The target was a bacterial DUF2007 domain-containing protein, with the sequence MKKNRTVKVYTAKDQFEANLIKGLLESEGIPCNLVTQVPHSVYPFTVDGLAEVQIMVREEDADRAREIIESKEGEKNNQL

The starting design was an 86-residue minibinder: DVEEFIDMIERLLNDDDDDERDRRRFREFLRFAIGHLRFLLRRESEREARRKLRRFFNNNKDQFRGFSDDEFEEILELLFDFVLNQ

A model of the two together, with the target as the first chain:
């Protein structure tokens, strides 16, 4: 049997929001990993929007994680 | 409502320093905490919601070097009062 795969459940706008969601999920017993998509050369200063961070959880936790995040006003889109 | 409550928290704690980034981060933290507490209270007892909310606070404490443990406990109680007195 293969181990649980990780899936993306949220894209945080910066590292601070990512840390909030990580702390939130971990308080519920959901381990998660943060994956940054932008090069570090953009990140060294105050970064907004360019330092998006993906929140990854085990697939078995994905539904629970999404439910928790959605109920927290973790809306991130509609920025078009 | 939520924004007015957050304004009140900032005023009561009087840690209104000059760093706008710290204020923005603190306000975002409180918004997340309120939403999470509402979620917990719909599904769990008040006692369990308090335990999990405190754990959430502890998991994020390192991002807020301007607050003492006593201040975090005060914030936790204020959040409970706000959400329960909706």
């Amino acid at each position: 049997m293969k181990k649980n795969r990780t899936v993306k459940v949220y894209t945080a706008k910066d590292q601070f929001e990512a840390n909030l969601i990580k702390g939130l999920l971990e308080s519920e017993g959901i381990p998660c990993n943060l994956v940054t998509q932008v090069p570090h050369s953009v990140y060294p200063f105050t970064v907004d929007g360019l330092a998006e961070v993906q929140i990854m959880v085990r697939e078995e936790d994905a539904d629970r994680a999404r439910e928790i995040i959605e109920s927290k006003e973790g809306e991130k889109n509609n920025q078009l | 409502d939520v924004e007015e409550f957050i304004d009140m928290i900032e005023r009561l704690l009087n840690d209104d320093d000059d760093d706008e980034r710290d204020r923005r981060r603190f306000r975002e933290f409180l918004r997340f905490a309120i939403g999470h507490l509402r979620f917990l209270l719909r599904r769990e007892s008040e006692r369990e919601a308090r335990r999990k909310l405190r754990r959430f606070f502890n998991n994020n404490k390192d991002q807020f070097r301007g607050f003492s443990d006593d201040e975090f406990e005060e914030i936790l109680e204020l959040l409970f009062d706000f959400v329960l007195n909706q």

It lay against the target mainly through its second and third helices. Binder Phe29, Phe32, Phe56 and Phe64 covered a nonpolar strip formed by target Phe16, Leu20, Ile21 and Leu24, while binder His36 and Phe39 reached toward target Glu28 and Ile68, respectively. Salt bridges joined binder Glu28, Arg43 and Lys52 to target Lys13, Glu67 and Glu28, in that order. All structures and effects were computed, by comparing predicted interfaces, and none was measured.

## Mutant 1: G35H/R55Q

The replacements G35H/R55Q left the modelled interaction about as strong as in the starting design, which remained the working design. In helix 2, Gly35 had only grazed target Ser71, whereas histidine reached target Lys72. In helix 3, Gln55 rested on target Ser27 as arginine had, so the contact did not require a positive charge.

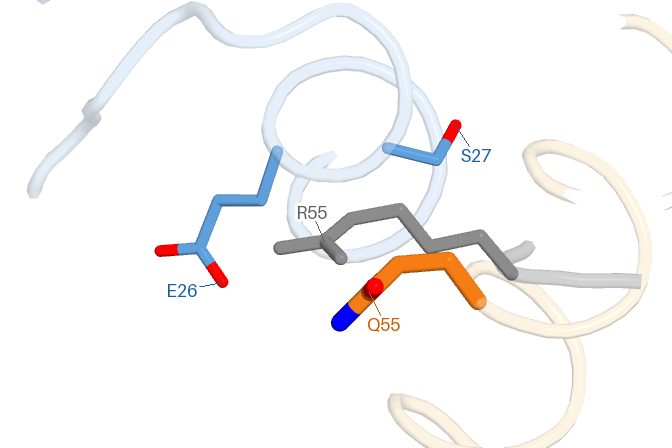
R55Q beside target Glu26 and Ser27, with the old side chain in gray, the new one in orange and target residues in blue. These views use one predicted model apiece and draw its polar contacts as dashes; the discussion ignores those that don't recur across predictions.

## Mutant 2: R25W/N59Q

With R25W/N59Q, the modelled interaction became far weaker, and the pair was dropped. Binder Arg25 had lain against target Phe16, and Asn59 had hydrogen-bonded to the backbone of target Gly23. The mutant could not be placed reliably on the target. A bulky indole or a lengthened amide might each have disturbed the fit, but their effects could not be separated.

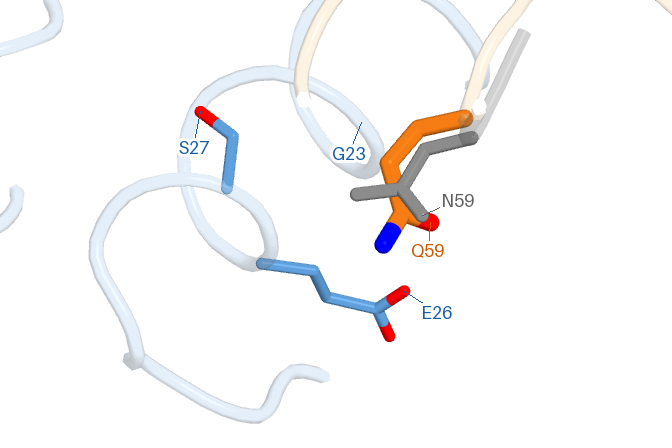
N59Q near target Gly23, Glu26 and Ser27.

## Mutant 3: E28K/R43K

E28K/R43K made no appreciable difference to the modelled interaction and was not kept. Reversing the charge at binder position 28 removed a salt bridge to target Lys13 and a contact with target Phe16, but also ended a close approach to the negative target Glu17. These effects may have offset each other. Binder Lys43 preserved the bridge to target Glu67.

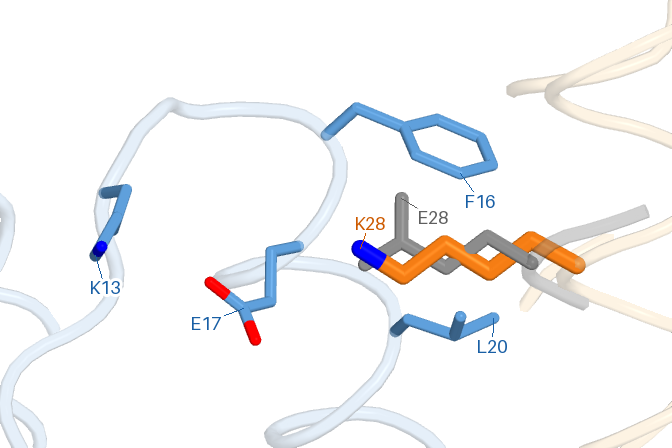
E28K with target Lys13, Phe16, Glu17 and Leu20.

## Mutant 4: R25H

After R25H, the modelled interaction was essentially unchanged, and arginine was retained. Histidine leaned on target Phe16 in its place. Both side chains have flat groups that can lie against an aromatic ring, which may explain why they were interchangeable.

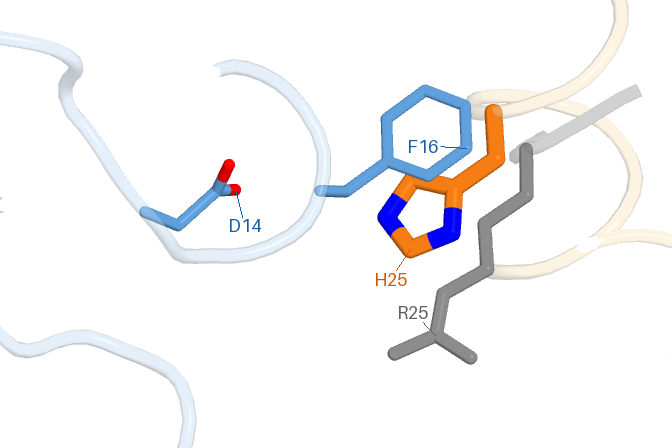
R25H beside target Asp14 and Phe16.

## Mutant 5: F39A/N60Y

F39A/N60Y weakened the modelled interaction and was set aside. Alanine gave up the contacts of binder Phe39 with target Glu67, Ile68 and Ser71. Tyr60 kept the contact of Asn60 with target Leu20 and added hydrogen bonds to the backbone of target Asn19 and Leu20. However, binder Asn59 lost its hold on target Gly23, and binder His36 switched its hydrogen bond from target Glu28 to Ser27. Either the missing ring or the added bulk could have been responsible.

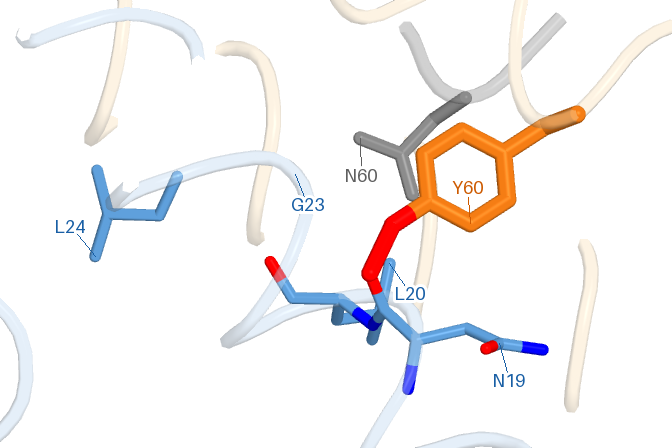
N60Y among target Asn19, Leu20, Gly23 and Leu24.

## Mutant 6: H36Y/F39Y

The modelled interaction grew stronger with H36Y/F39Y, and this mutant became the working design. In helix 2, His36 had touched target Leu24 and hydrogen-bonded to target Glu28. Tyr36 did both, while also reaching target Ile68 and hydrogen-bonding to target Ser27. A long ring with a polar tip plausibly suited this border between nonpolar and polar surface. Binder Tyr39 stayed on target Glu67 and Ile68 but left Ser71. This comparison alone could not divide the gain between the tyrosines.

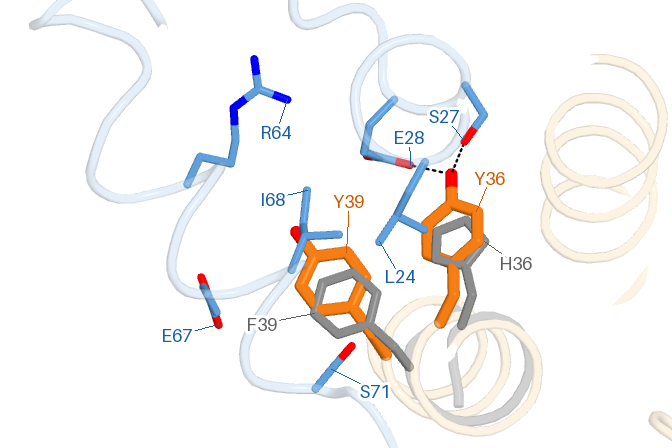
H36Y/F39Y with target Leu24, Ser27, Glu28, Arg64, Glu67, Ile68 and Ser71.

## Mutant 7: E28F

E28F gave a weaker modelled interaction, so the glutamate stayed. The binder's new ring lay against target Glu17, Leu20 and Lys72, but could not form the salt bridge to target Lys13. Elsewhere, binder Arg25 paired with target Asp14, and binder Phe32 reached target Ile69, without making up the loss. A nonpolar ring was probably a poor match for such charged surroundings.

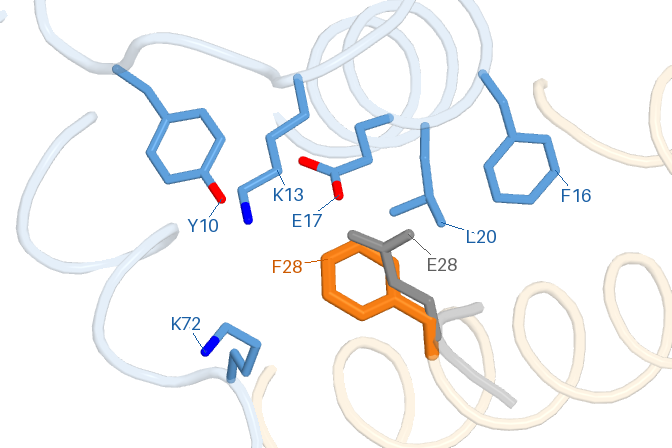
E28F with target Tyr10, Lys13, Phe16, Glu17, Leu20 and Lys72.

## Mutant 8: K52E

A far weaker modelled interaction followed K52E, which was discarded. Lys52, in helix 3, had formed a salt bridge with target Glu28, and without it no dependable binding arrangement emerged. The likely cause was that attraction had become repulsion, at a target residue that also held binder Tyr36.

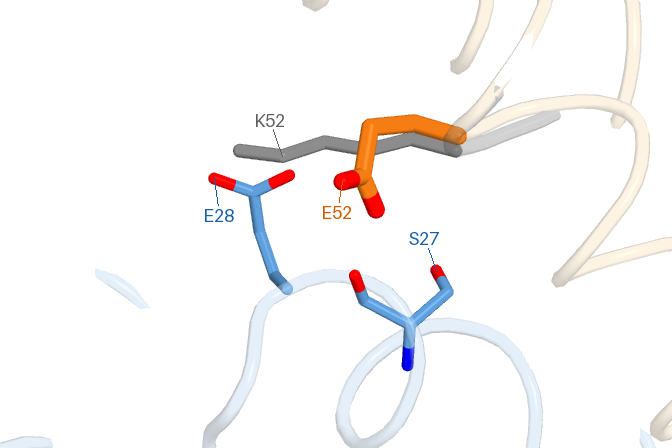
K52E, laid onto the earlier design's pose, near target Ser27 and Glu28.

## Mutant 9: Y39F

Reverting one tyrosine through Y39F made the modelled interaction weaker, and Tyr39 was kept. Phenylalanine still covered target Glu67 and Ile68 and regained Ser71, while binder Phe32 slipped off target Leu24. The hydroxyl therefore mattered when Tyr36 was present, although it showed no hydrogen bond to the target, and the contacts did not fully explain its benefit.

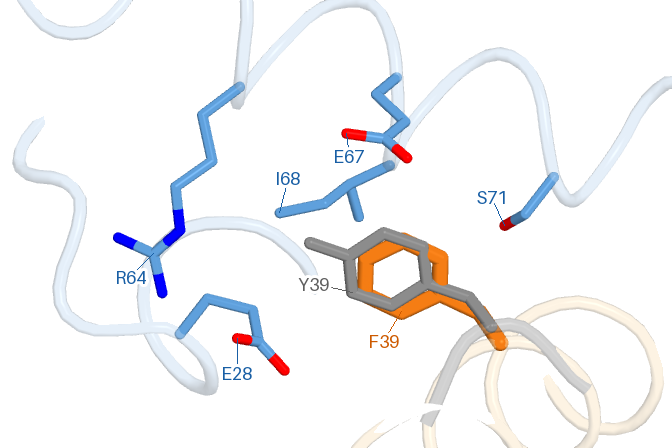
Y39F with target Glu28, Arg64, Glu67, Ile68 and Ser71.

## Mutant 10: N60V

N60V strengthened the modelled interaction and was carried forward with both tyrosines as the working design. Like asparagine, the valine in helix 3 sat against target Leu20. The partner was the same, so the gain probably came from facing a leucine with hydrocarbon instead of an amide, which is costly to shield from water.

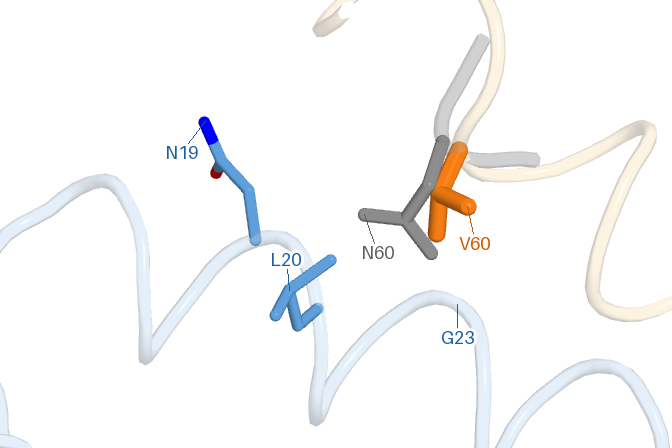
N60V beside target Asn19, Leu20 and Gly23.

## Mutant 11: F29M

The modelled interaction held steady with F29M, which was not adopted. Methionine took over the contact of binder Phe29 with target Leu20, suggesting that a sizeable nonpolar side chain sufficed here even without a ring.

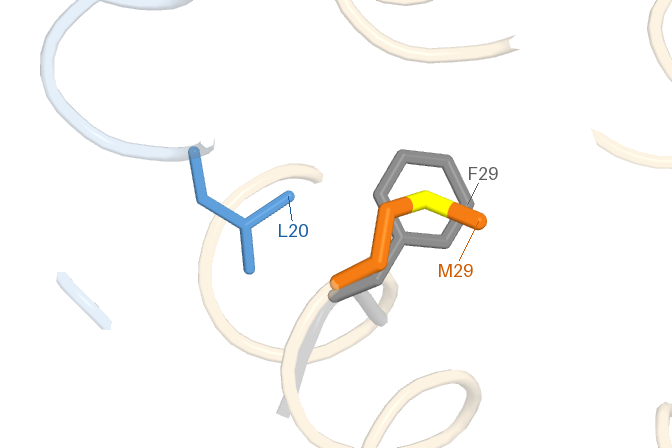
F29M against target Leu20.

## Mutant 12: F29M/R38K

Combining F29M/R38K produced a modelled interaction much like that of the working design, which stood. Met29 again met target Leu20, and Lys38 kept the salt bridge that binder Arg38 made with target Glu73. Binder Glu28 ceased to pack against target Glu17, but each replacement preserved the chemistry of its own contact.

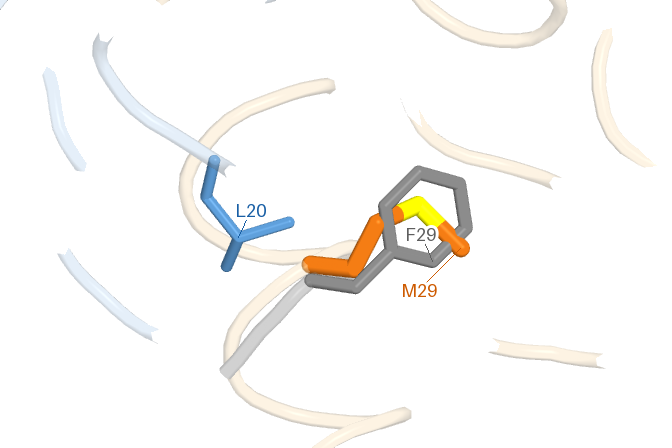
F29M, from the double mutant, with target Leu20.

## Mutant 13: E44R/Q63L

For E44R/Q63L, the modelled interaction was neither clearly stronger nor weaker, and neither replacement was kept. In a binder loop, Glu44 had been close to the like charge of target Glu28. Arginine turned this into a salt bridge but approached the positive target Arg64. Binder Leu63 kept contact with target Phe16 and Asn19 and added Leu20, at the cost of the glutamine's hydrogen bond to Asn19. Each replacement thus appeared to trade one advantage for another.

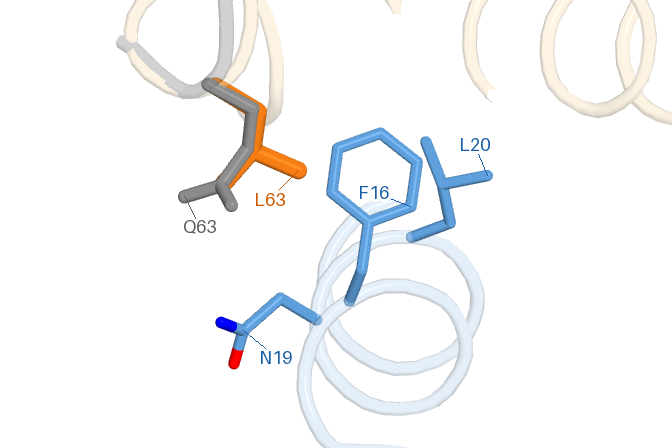
Q63L with target Phe16, Asn19 and Leu20.

## Mutant 14: E28R/R43W

E28R/R43W reduced the strength of the modelled interaction and was rejected. Binder Glu28 had by now bridged to both target Lys13 and Lys72, whereas arginine kept only the contact with target Leu20. Binder Arg31 also lost its contacts with target Lys72 and Glu73. Arg43 no longer had a steady partner, and tryptophan merely brushed target Glu67. The lost bridges were a plausible cause, but an uncertain one, since tryptophan was not tested alone and Lys28 had been tolerated in an earlier background.

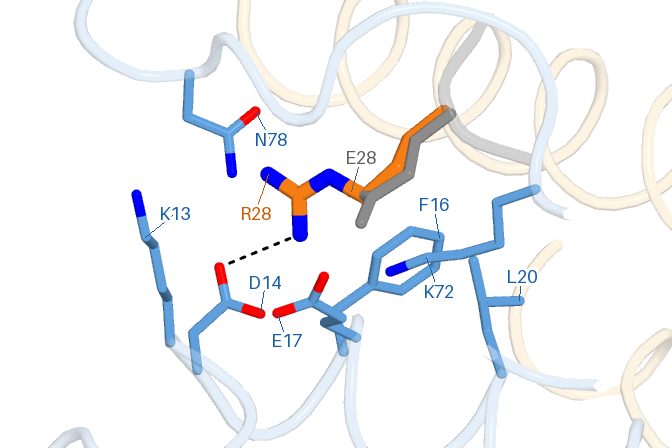
E28R with target Lys13, Asp14, Phe16, Glu17, Leu20, Lys72 and Asn78.

## Mutant 15: R38K

On its own, R38K had little effect on the modelled interaction, and Arg38 remained. Lysine maintained the salt bridge from helix 2 to Glu73 in a target loop, so either positive group seemed adequate.

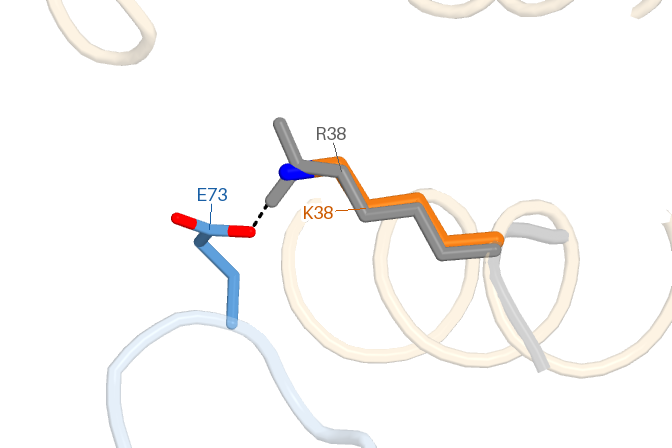
R38K beside target Glu73.

## Mutant 16: K52R/V60A

K52R/V60A left the modelled interaction at about the same level and was not taken up. Binder Arg52 retained the bridge to target Glu28, consistent with a need for positive charge there. Ala60 scarcely reached target Leu20, which binder Glu28 also left. A small nonpolar residue may have been enough at position 60, or the arginine may have masked a loss.

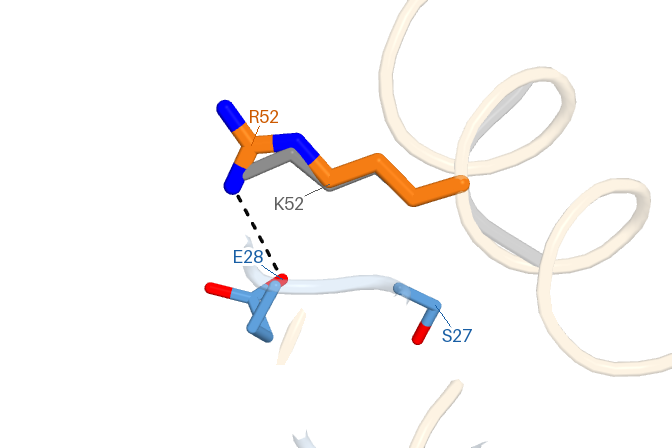
K52R near target Ser27 and Glu28.

## Mutant 17: F29R

With F29R, the modelled interaction was far weaker, and phenylalanine was retained. Arginine still touched target Leu20, and binder Glu28 gained a contact with target Phe16. However, binder Phe32 lost target Leu24, and binder Arg31 lost target Lys72 and Glu73. Since methionine had been tolerated, the likely problem was a charge placed in the nonpolar center, unsettling neighboring contacts.

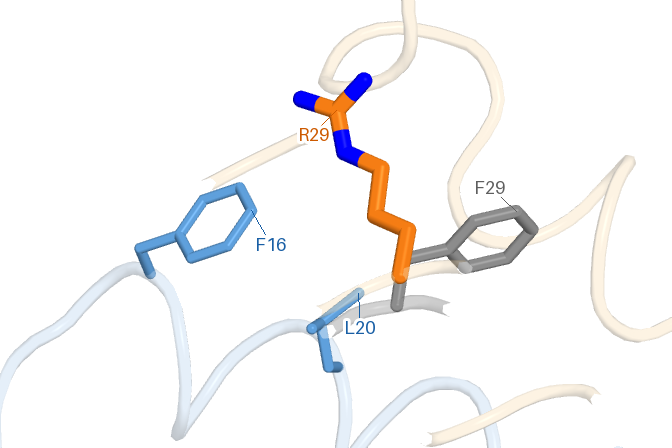
F29R with target Phe16 and Leu20.

## What the target favored

The best design was mutant 10, carrying H36Y/F39Y/N60V: DVEEFIDMIERLLNDDDDDERDRRRFREFLRFAIGYLRYLLRRESEREARRKLRRFFNNVKDQFRGFSDDEFEEILELLFDFVLNQ

Its interface was predicted with confidence, and its modelled interaction was far stronger than that of the starting design.

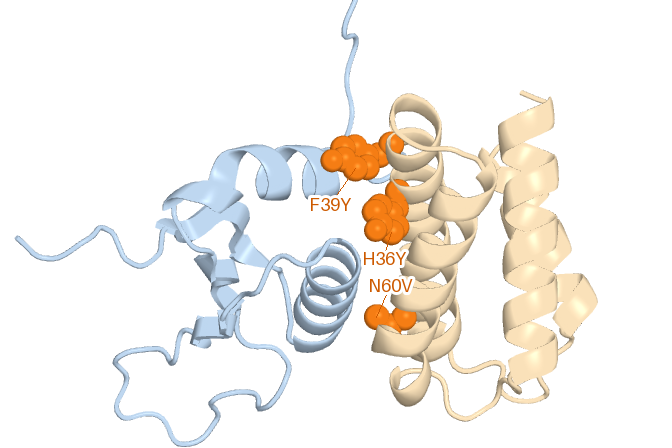
The whole final complex, with the target in pale blue, the binder in pale orange and the side chains that differ from the start as orange spheres.

The predictions favored nonpolar cover over target Leu20 and Leu24, with phenylalanine or methionine at binder position 29 and a compact residue such as valine at 60. Binder Phe32, Phe56 and Phe64 completed this cover, although they were never varied. At its edge, tyrosines at binder positions 36 and 39 were preferred, covering target Ile68, with Tyr36 hydrogen-bonding to target Ser27 and Glu28.

Around this center, the models favored lysine or arginine at binder position 52, opposite target Glu28, and accepted either at 38, opposite target Glu73. Glutamate at binder position 28, facing target Lys13 and Lys72, was never bettered. The clearest things to avoid, by these predictions, were a positive charge at binder position 29, a negative charge at 52, a nonpolar ring at 28 and loss of the hydroxyl at 39.